The target is a Fido domain-containing protein from Mycobacteriales.

Target sequence: MIYLDLAEVVAIARAVNKTPHAVADIGLLAGAVQRPKATVFGEEAYPGVFLKAAALLHSIARNHALIDGNKRTAFVASVAMLRLNGYRVRPLPDEQEALMNRIATGDVDVAEIAKSLELWSERSPALHQ

Starting binder: MSDEELKKDVRQLMPEVVEEAGGIDDEYAKEFLEEPKKVKDKKLKLILLIVLAFLIREAKRAQ

The two are predicted to dock like this:
């Protein structure tokens, strides 16, 4: 399992928003970055790559750690995590926008996000780490 | 990660970038490729290539 770290998510946020000044609250972003590793009673809260990517996506999209582009950065971060782990995400544009809007309004949970990410993904060789 | 492992991974990712750009002459792709060239960290370089491919796809589908 290949995870993104805080510096890598900051770099993604800067690239997505085209500014070196993307982060409003580094503590909130650090919390979102750690969410895929969460455990409950010694068990993974998010077992498997799609649940982990969905947890990352959901946390970044909702915790307002970025000045702007929280939804877009959240999606791109999940795409990067999945590609590192051997999945290439290719959503339909209308479906991507609809999902992100439902996440922003609180209409969708991590499990639903994971199902969509899996549906949009193609297997590809995992990258070296 | 070794330099040879990085080269193999870049060879896997570059076709994805080229596919989304429709060739390497897209102005957006050319400008964004400069950021991965500057990065010394091998994992971050791969991350930025992945991000580039996806952002090019988004930009073209929005048109």
């Amino acid at each position: 399992m290949i995870y993104l770290d805080l510096a890598e998510v900051v770099a993604i946020a800067r690239a997505v928003n085209k500014t070196p000044h993307a982060v409003a609250d580094i503590g909130l972003l650090a919390g979102a970055v750690q969410r895929p590793k969460a455990t409950v009673f010694g068990e993974e809260a998010y077992p498997g790559v799609f649940l982990k990517a969905a947890a990352l996506l959901h946390s970044i999209a909702r915790n307002h750690a970025l000045i702007d582009g929280n939804k877009r950065t959240a999606f791109v971060a999940s795409v990067a995590m999945l590609r590192l782990n051997g999945y290439r995400v290719r959503p339909l544009p209308d479906e991507q926008e609809a999902l992100m809007n439902r996440i922003a309004t609180g209409d969708v949970d991590v499990a639903e996000i994971a199902k969509s990410l899996e549906l949009w993904s193609e297997r590809s060789p995992a990258l070296h780490q | 990660m070794s330099d040879e492992e990085l080269k193999k991974d870049v060879r896997q990712l570059m076709p994805e970038v080229v596919e989304e750009a429709g060739g390497i002459d897209d102005e957006y792709a050319k400008e964004f490729l400069e950021e991965p060239k500057k990065v010394k960290d091998k994992k971050l370089k791969l991350i930025l290539l992945i991000v580039l491919a996806f952002l090019i796809r988004e930009a073209k589908r929005a048109q």

All structures and binding outcomes here come from computed models of the complex, not from measurements.

The first variant is Q12E/F54Y. Binder Q12, in helix 1, touches target P125, while F54, in helix 3, sits among target F75, V76, V79 and P91. The result is a poorer predicted binder than the starting design, which remains the reference. E12 has no steady partner, and Y54 keeps only V79 while hydrogen bonding to the backbone of target V89. A hydroxyl may suit this greasy patch badly, though the two swaps can't be separated.

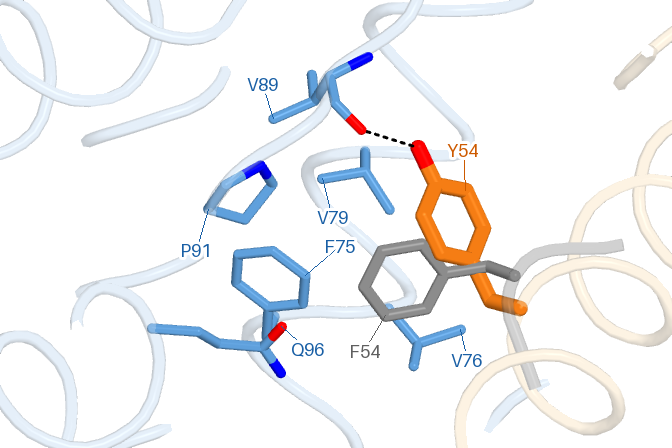
F54Y, with the old side chain gray, the new one orange, and target F75, V76, V79, V89, P91 and Q96 blue. These views use one predicted model apiece and draw its polar contacts as dashes; a bond that most other predictions lack is treated as absent in the text.

D3E lengthens a helix 1 acid that has no stable contact with the target. Predicted binding is poorer. E3 finds no partner either, and the binder's E5 contact and D9 hydrogen bond with target H128 are lost. Nothing at the swapped position explains this.

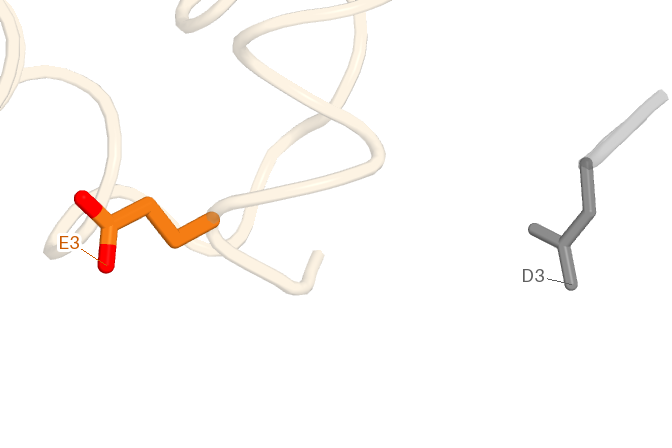
D3E, with the old binder laid onto the new pose and no target residue near enough to draw.

L13S replaces a helix 1 leucine that rests against target R83 and L127. This too is a poorer predicted binder. S13 reaches neither residue, and binder M1 and E5 let go of target H128. Serine is probably too small and polar to cover a leucine and the hydrocarbon stem of an arginine.

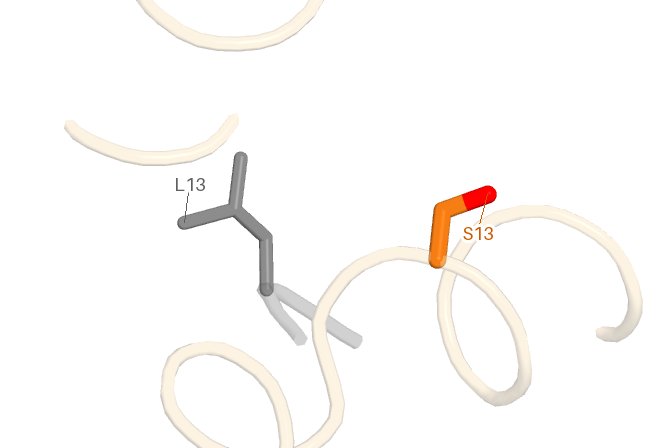
L13S, with the old binder overlaid on the new pose and no target residue in range.

In D9A/R57E, the original D9 touches target L127 and hydrogen bonds to H128. Binder R57, in helix 3, lies against the like-charged target R90 and hydrogen bonds to the P91 backbone. The pair makes a poorer predicted binder. E57 does form salt bridges with target R88 and R90, but A9 only grazes L127, and binder L13 loses its packing. The losses along helix 1 may outweigh the better charge match.

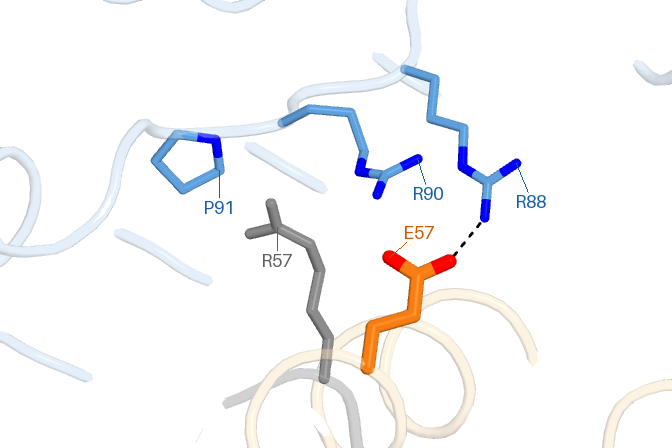
R57E beside target R88, R90 and P91.

L13V/L48G shrinks two binder leucines: L13, which meets target R83 and L127, and L48 in helix 3, which brushes target A11 and A15. Predicted binding is far poorer. The binder can't be placed reliably, so there are no new contacts to read. Glycine could destabilize helix 3 and valine could weaken helix 1 packing, but both are guesses.

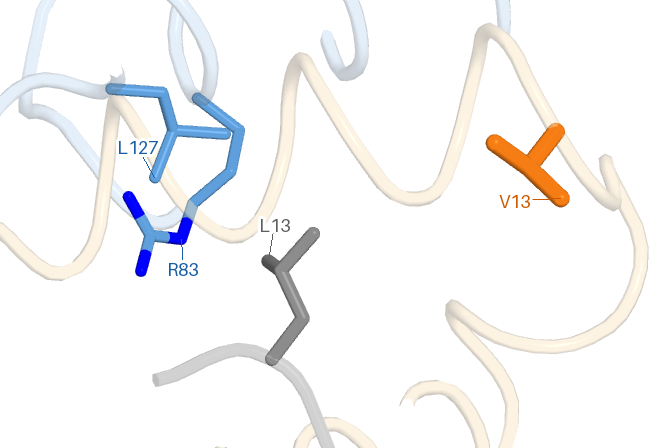
L13V laid onto the earlier design's pose, with target R83 and L127.

D9N/E16T neutralizes two helix 1 acids. D9 hydrogen bonds to target H128, and E16 forms salt bridges with target R83 and R88. The variant comes out as a poorer predicted binder. N9 retains only its contact with target L127, and T16 has no steady partner. Removing an acid beside two arginines is a plausible cost, as is losing the hydrogen bonds.

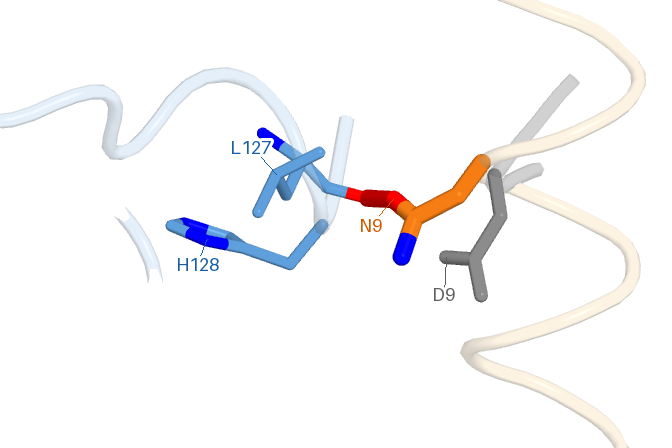
D9N with target L127 and H128.

K43R/V51L enlarges two helix 3 residues. K43 pairs with target E8, touches Q129 and hydrogen bonds to the Y3 backbone, while V51 fits against target I12 and V76. This is a far poorer predicted binder. R43 keeps the salt bridge and hydrogen bond, and L51 adds target V16, but the pose shifts and the binder's N-terminal end loses contacts with target H128. Extra bulk at either site may keep the helix from seating as before.

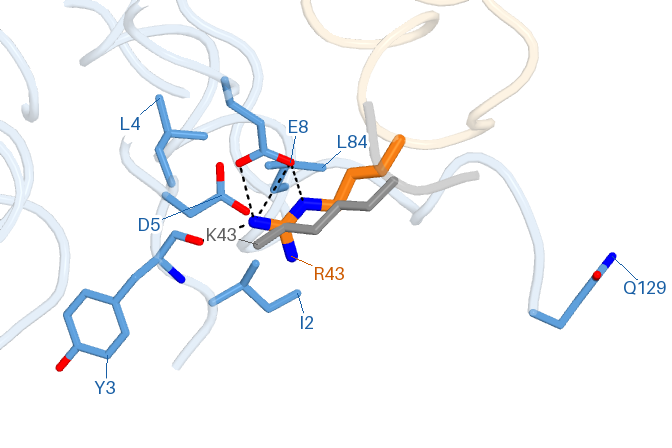
K43R among target I2, Y3, L4, D5, E8, L84 and Q129.

I47R changes a helix 3 isoleucine surrounded by target L4, E8, I12 and L84. The outcome is a much poorer predicted binder, with no trustworthy placement on the target. The likely problem is burying a long, charged side chain in a mostly hydrophobic site, even with E8 nearby.

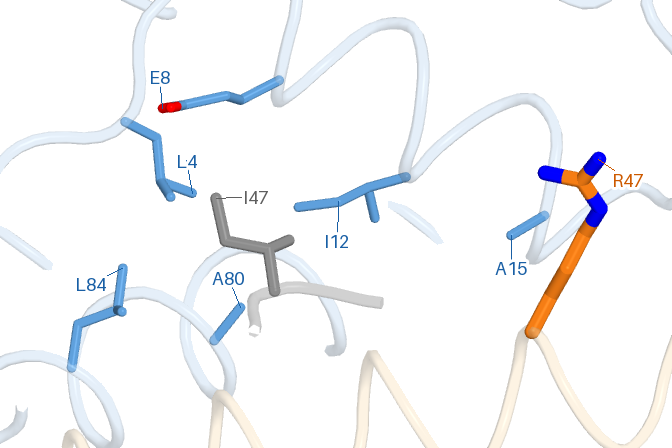
I47R laid onto the earlier design's pose, with target L4, E8, I12, A15, A80 and L84.

Q12E/R57A alters the glutamine that touches target P125 and the arginine that meets target R90 and P91. Predicted binding is poorer than for the reference. Neither new residue holds a contact, although binder E31 gains a salt bridge with target K18. Alanine removes the repulsion from R90 along with the packing and the backbone hydrogen bond, which may be a bad trade. Q12E could also contribute.

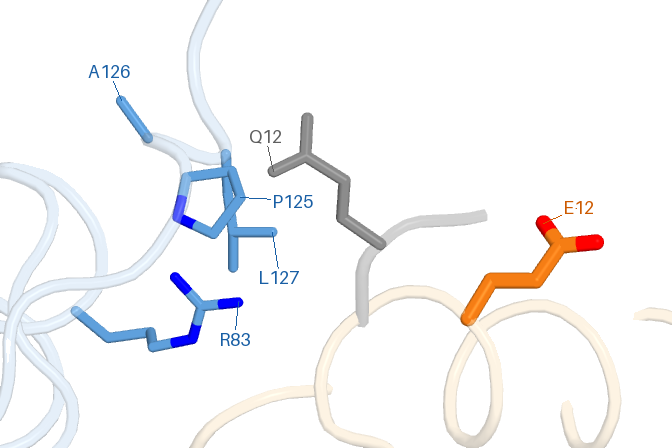
Q12E with target R83, P125, A126 and L127.

I50H puts histidine where a helix 3 isoleucine lies against target A80, R83 and L84. It gives a poorer predicted binder. H50 keeps only R83, suggesting that a flat, polar ring fits this spot less well than a branched aliphatic side chain.

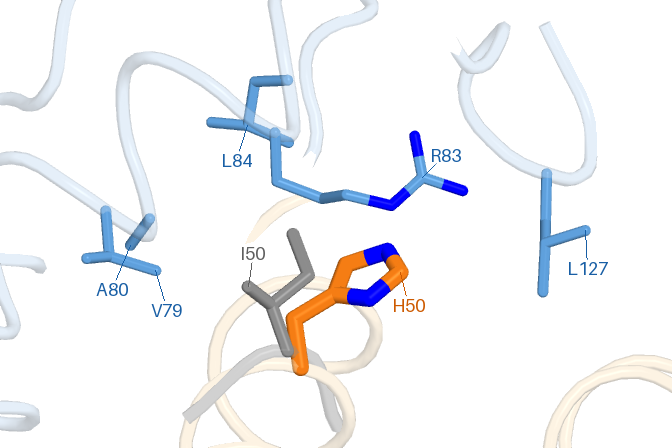
I50H with target V79, A80, R83, L84 and L127.

Q12H changes only the binder glutamine next to target P125. The variant is a poorer predicted binder. H12 makes no lasting contact, binder L13 leaves target R83, and binder E19 loses its salt bridge with target R90. The cost may lie in these wider changes along helix 1 more than in the P125 contact itself.

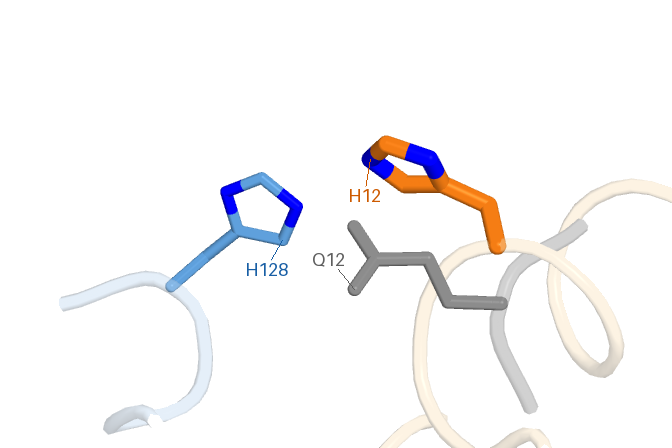
Q12H and target H128, with the old binder laid onto the new pose.

P36V replaces a helix 2 proline that has no steady contact with the target. This is a far better predicted binder, and it becomes the reference. V36 also stays off the target. Elsewhere, binder Y28 now meets target K18, while binder E5 and D9 lose contacts with target H128. The contacts alone don't explain so large a gain. Proline lacks the backbone NH needed for helical hydrogen bonding, so replacing it may let helix 2 form and sit better.

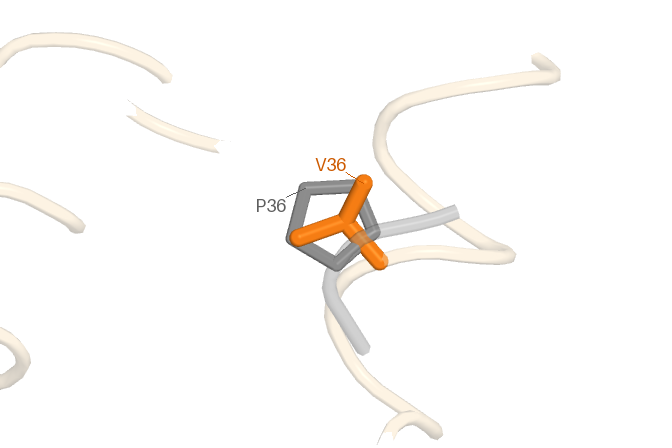
P36V, with no target residue close enough to draw.

On the P36V background, E5Q/K8R changes two helix 1 residues. E5 now has no steady partner, and K8 just grazes target Q129. Predicted binding is essentially unchanged, so the swaps are not kept. Q5 brushes target H128 and R8 rests against it, which suggests that extra contact with this terminal loop is worth little.

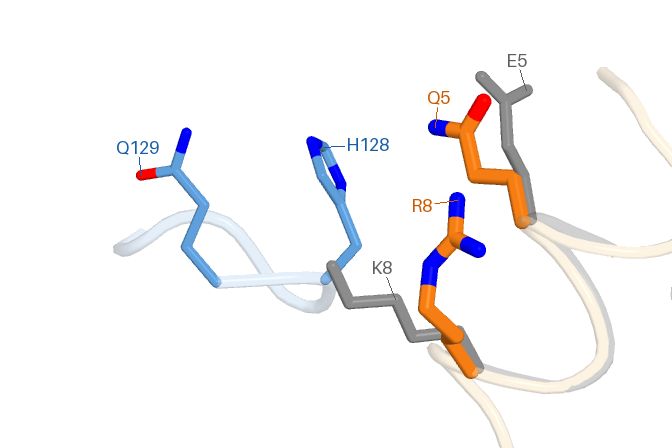
K8R and E5Q with target H128 and Q129.

L55D/R57Y changes helix 3, where the reference's L55 lightly touches target A15 and R72, and R57 sits near target R90. Together they make a far poorer predicted binder. D55 forms a salt bridge with R72, and Y57 leans on R90 and hydrogen bonds to the target P91 backbone, but the pose shifts. Aspartate is a weak helix former and is costly to strip of water, which might outweigh the new bonds. Its effect isn't separated from the tyrosine's.

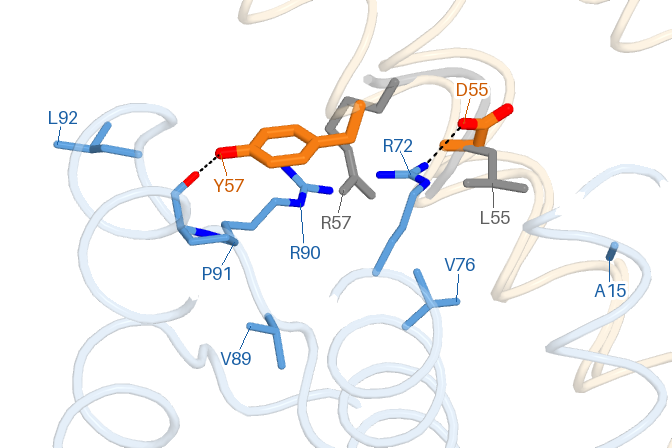
R57Y and L55D with target A15, R72, V76, V89, R90, P91 and L92.

Next is Q12E/F32L. In the reference, Q12 touches target A126, and F32, in helix 2, touches target A15. The variant is a better predicted binder and takes over as the reference, with P36V retained. E12 has no steady contact, L32 keeps A15, and binder Y28 now reaches A15 too. The smaller leucine may make room for the tyrosine. Q12E also appeared in two poorer variants, but was never tried alone, so neither swap can take the credit.

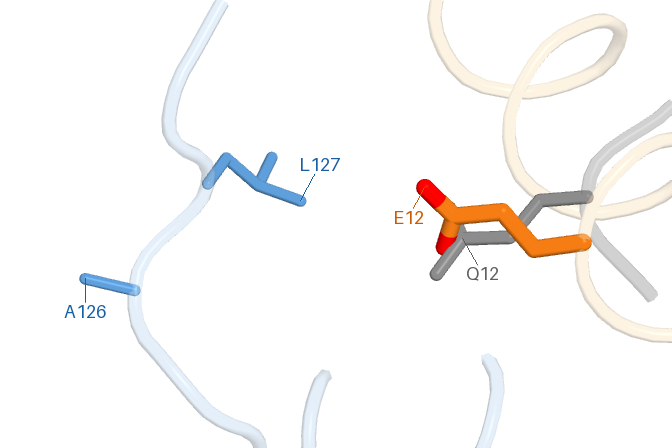
Q12E with target A126 and L127.

I50V trims a carbon from the binder isoleucine that now contacts target A80 and R83. Predicted binding stays about level, and the reference keeps I50. V50 holds both partners and adds target V79. Set beside the histidine result, this suggests that aliphatic character matters more here than exact size.

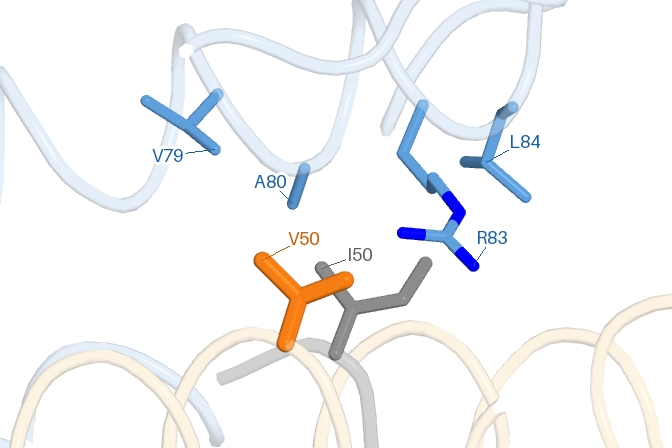
I50V with target V79, A80, R83 and L84.

L32R/E58V replaces the helix 2 leucine on target A15 and the helix 3 glutamate paired with target R72. What results is a far poorer predicted binder. Neither new side chain holds a contact, and binder Y28 comes off A15. Losing the small hydrophobic patch, the salt bridge or both could account for the drop.

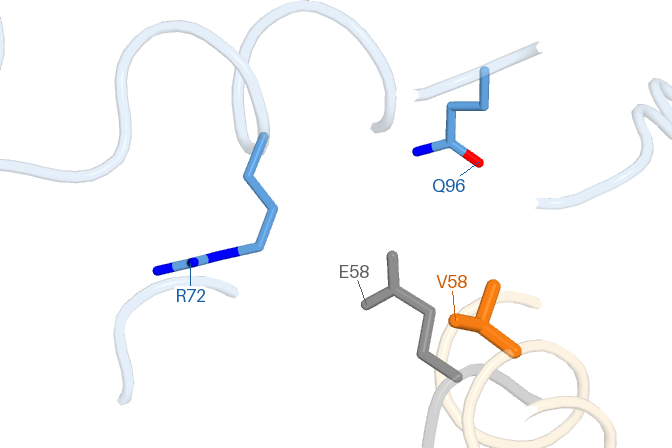
E58V with target R72 and Q96.

The best design overall is Q12E/F32L/P36V, a far better predicted binder than the start, with a confidently modelled interface.

Final binder: MSDEELKKDVRELMPEVVEEAGGIDDEYAKELLEEVKKVKDKKLKLILLIVLAFLIREAKRAQ

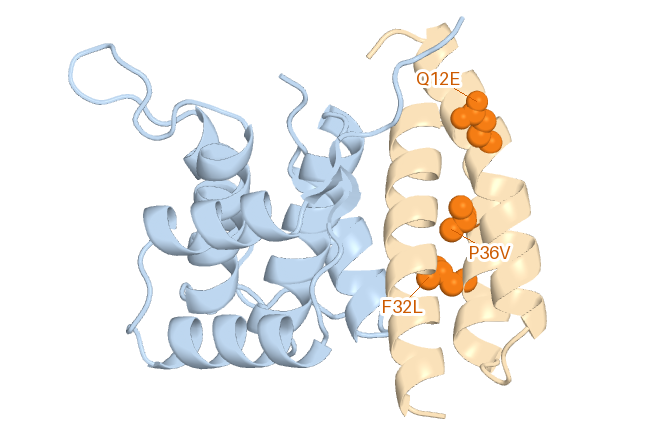
The final complex, with the target pale blue, the binder pale orange and the side chains that differ from the start as orange spheres.

Against this target, the predictions favor a closely fitting hydrophobic face on binder helix 3. I47 sits among target L4, E8, I12 and L84, and V51 meets target I12 and V76. Position 50 takes isoleucine or valine against target A80 and R83, and F54 covers target F75, V76 and V79. Complementary charges flank this face, with binder K43 on target E8 and binder E58 on target R72.

In helix 2, the models favor valine over proline at position 36, the only gain traced to a single swap. The best design also has a nonpolar L32 on target A15, and Y28 against target A15 and K18. Helix 1 is less clear: swaps there fared poorly on the starting design, yet most of its contacts are gone from the final one.

The predictions argue against a charge at binder position 47 or a polar ring at 50. With less certainty, because the swaps came in pairs, they also disfavor extra bulk at 43 and 51, glycine at 48, tyrosine at 54, aspartate at 55, arginine at 32 and loss of the acid at 58. Several variants gained a salt bridge and were still poorer predicted binders, so the models favor preserving the hydrophobic fit and the helices behind it over adding charge pairs.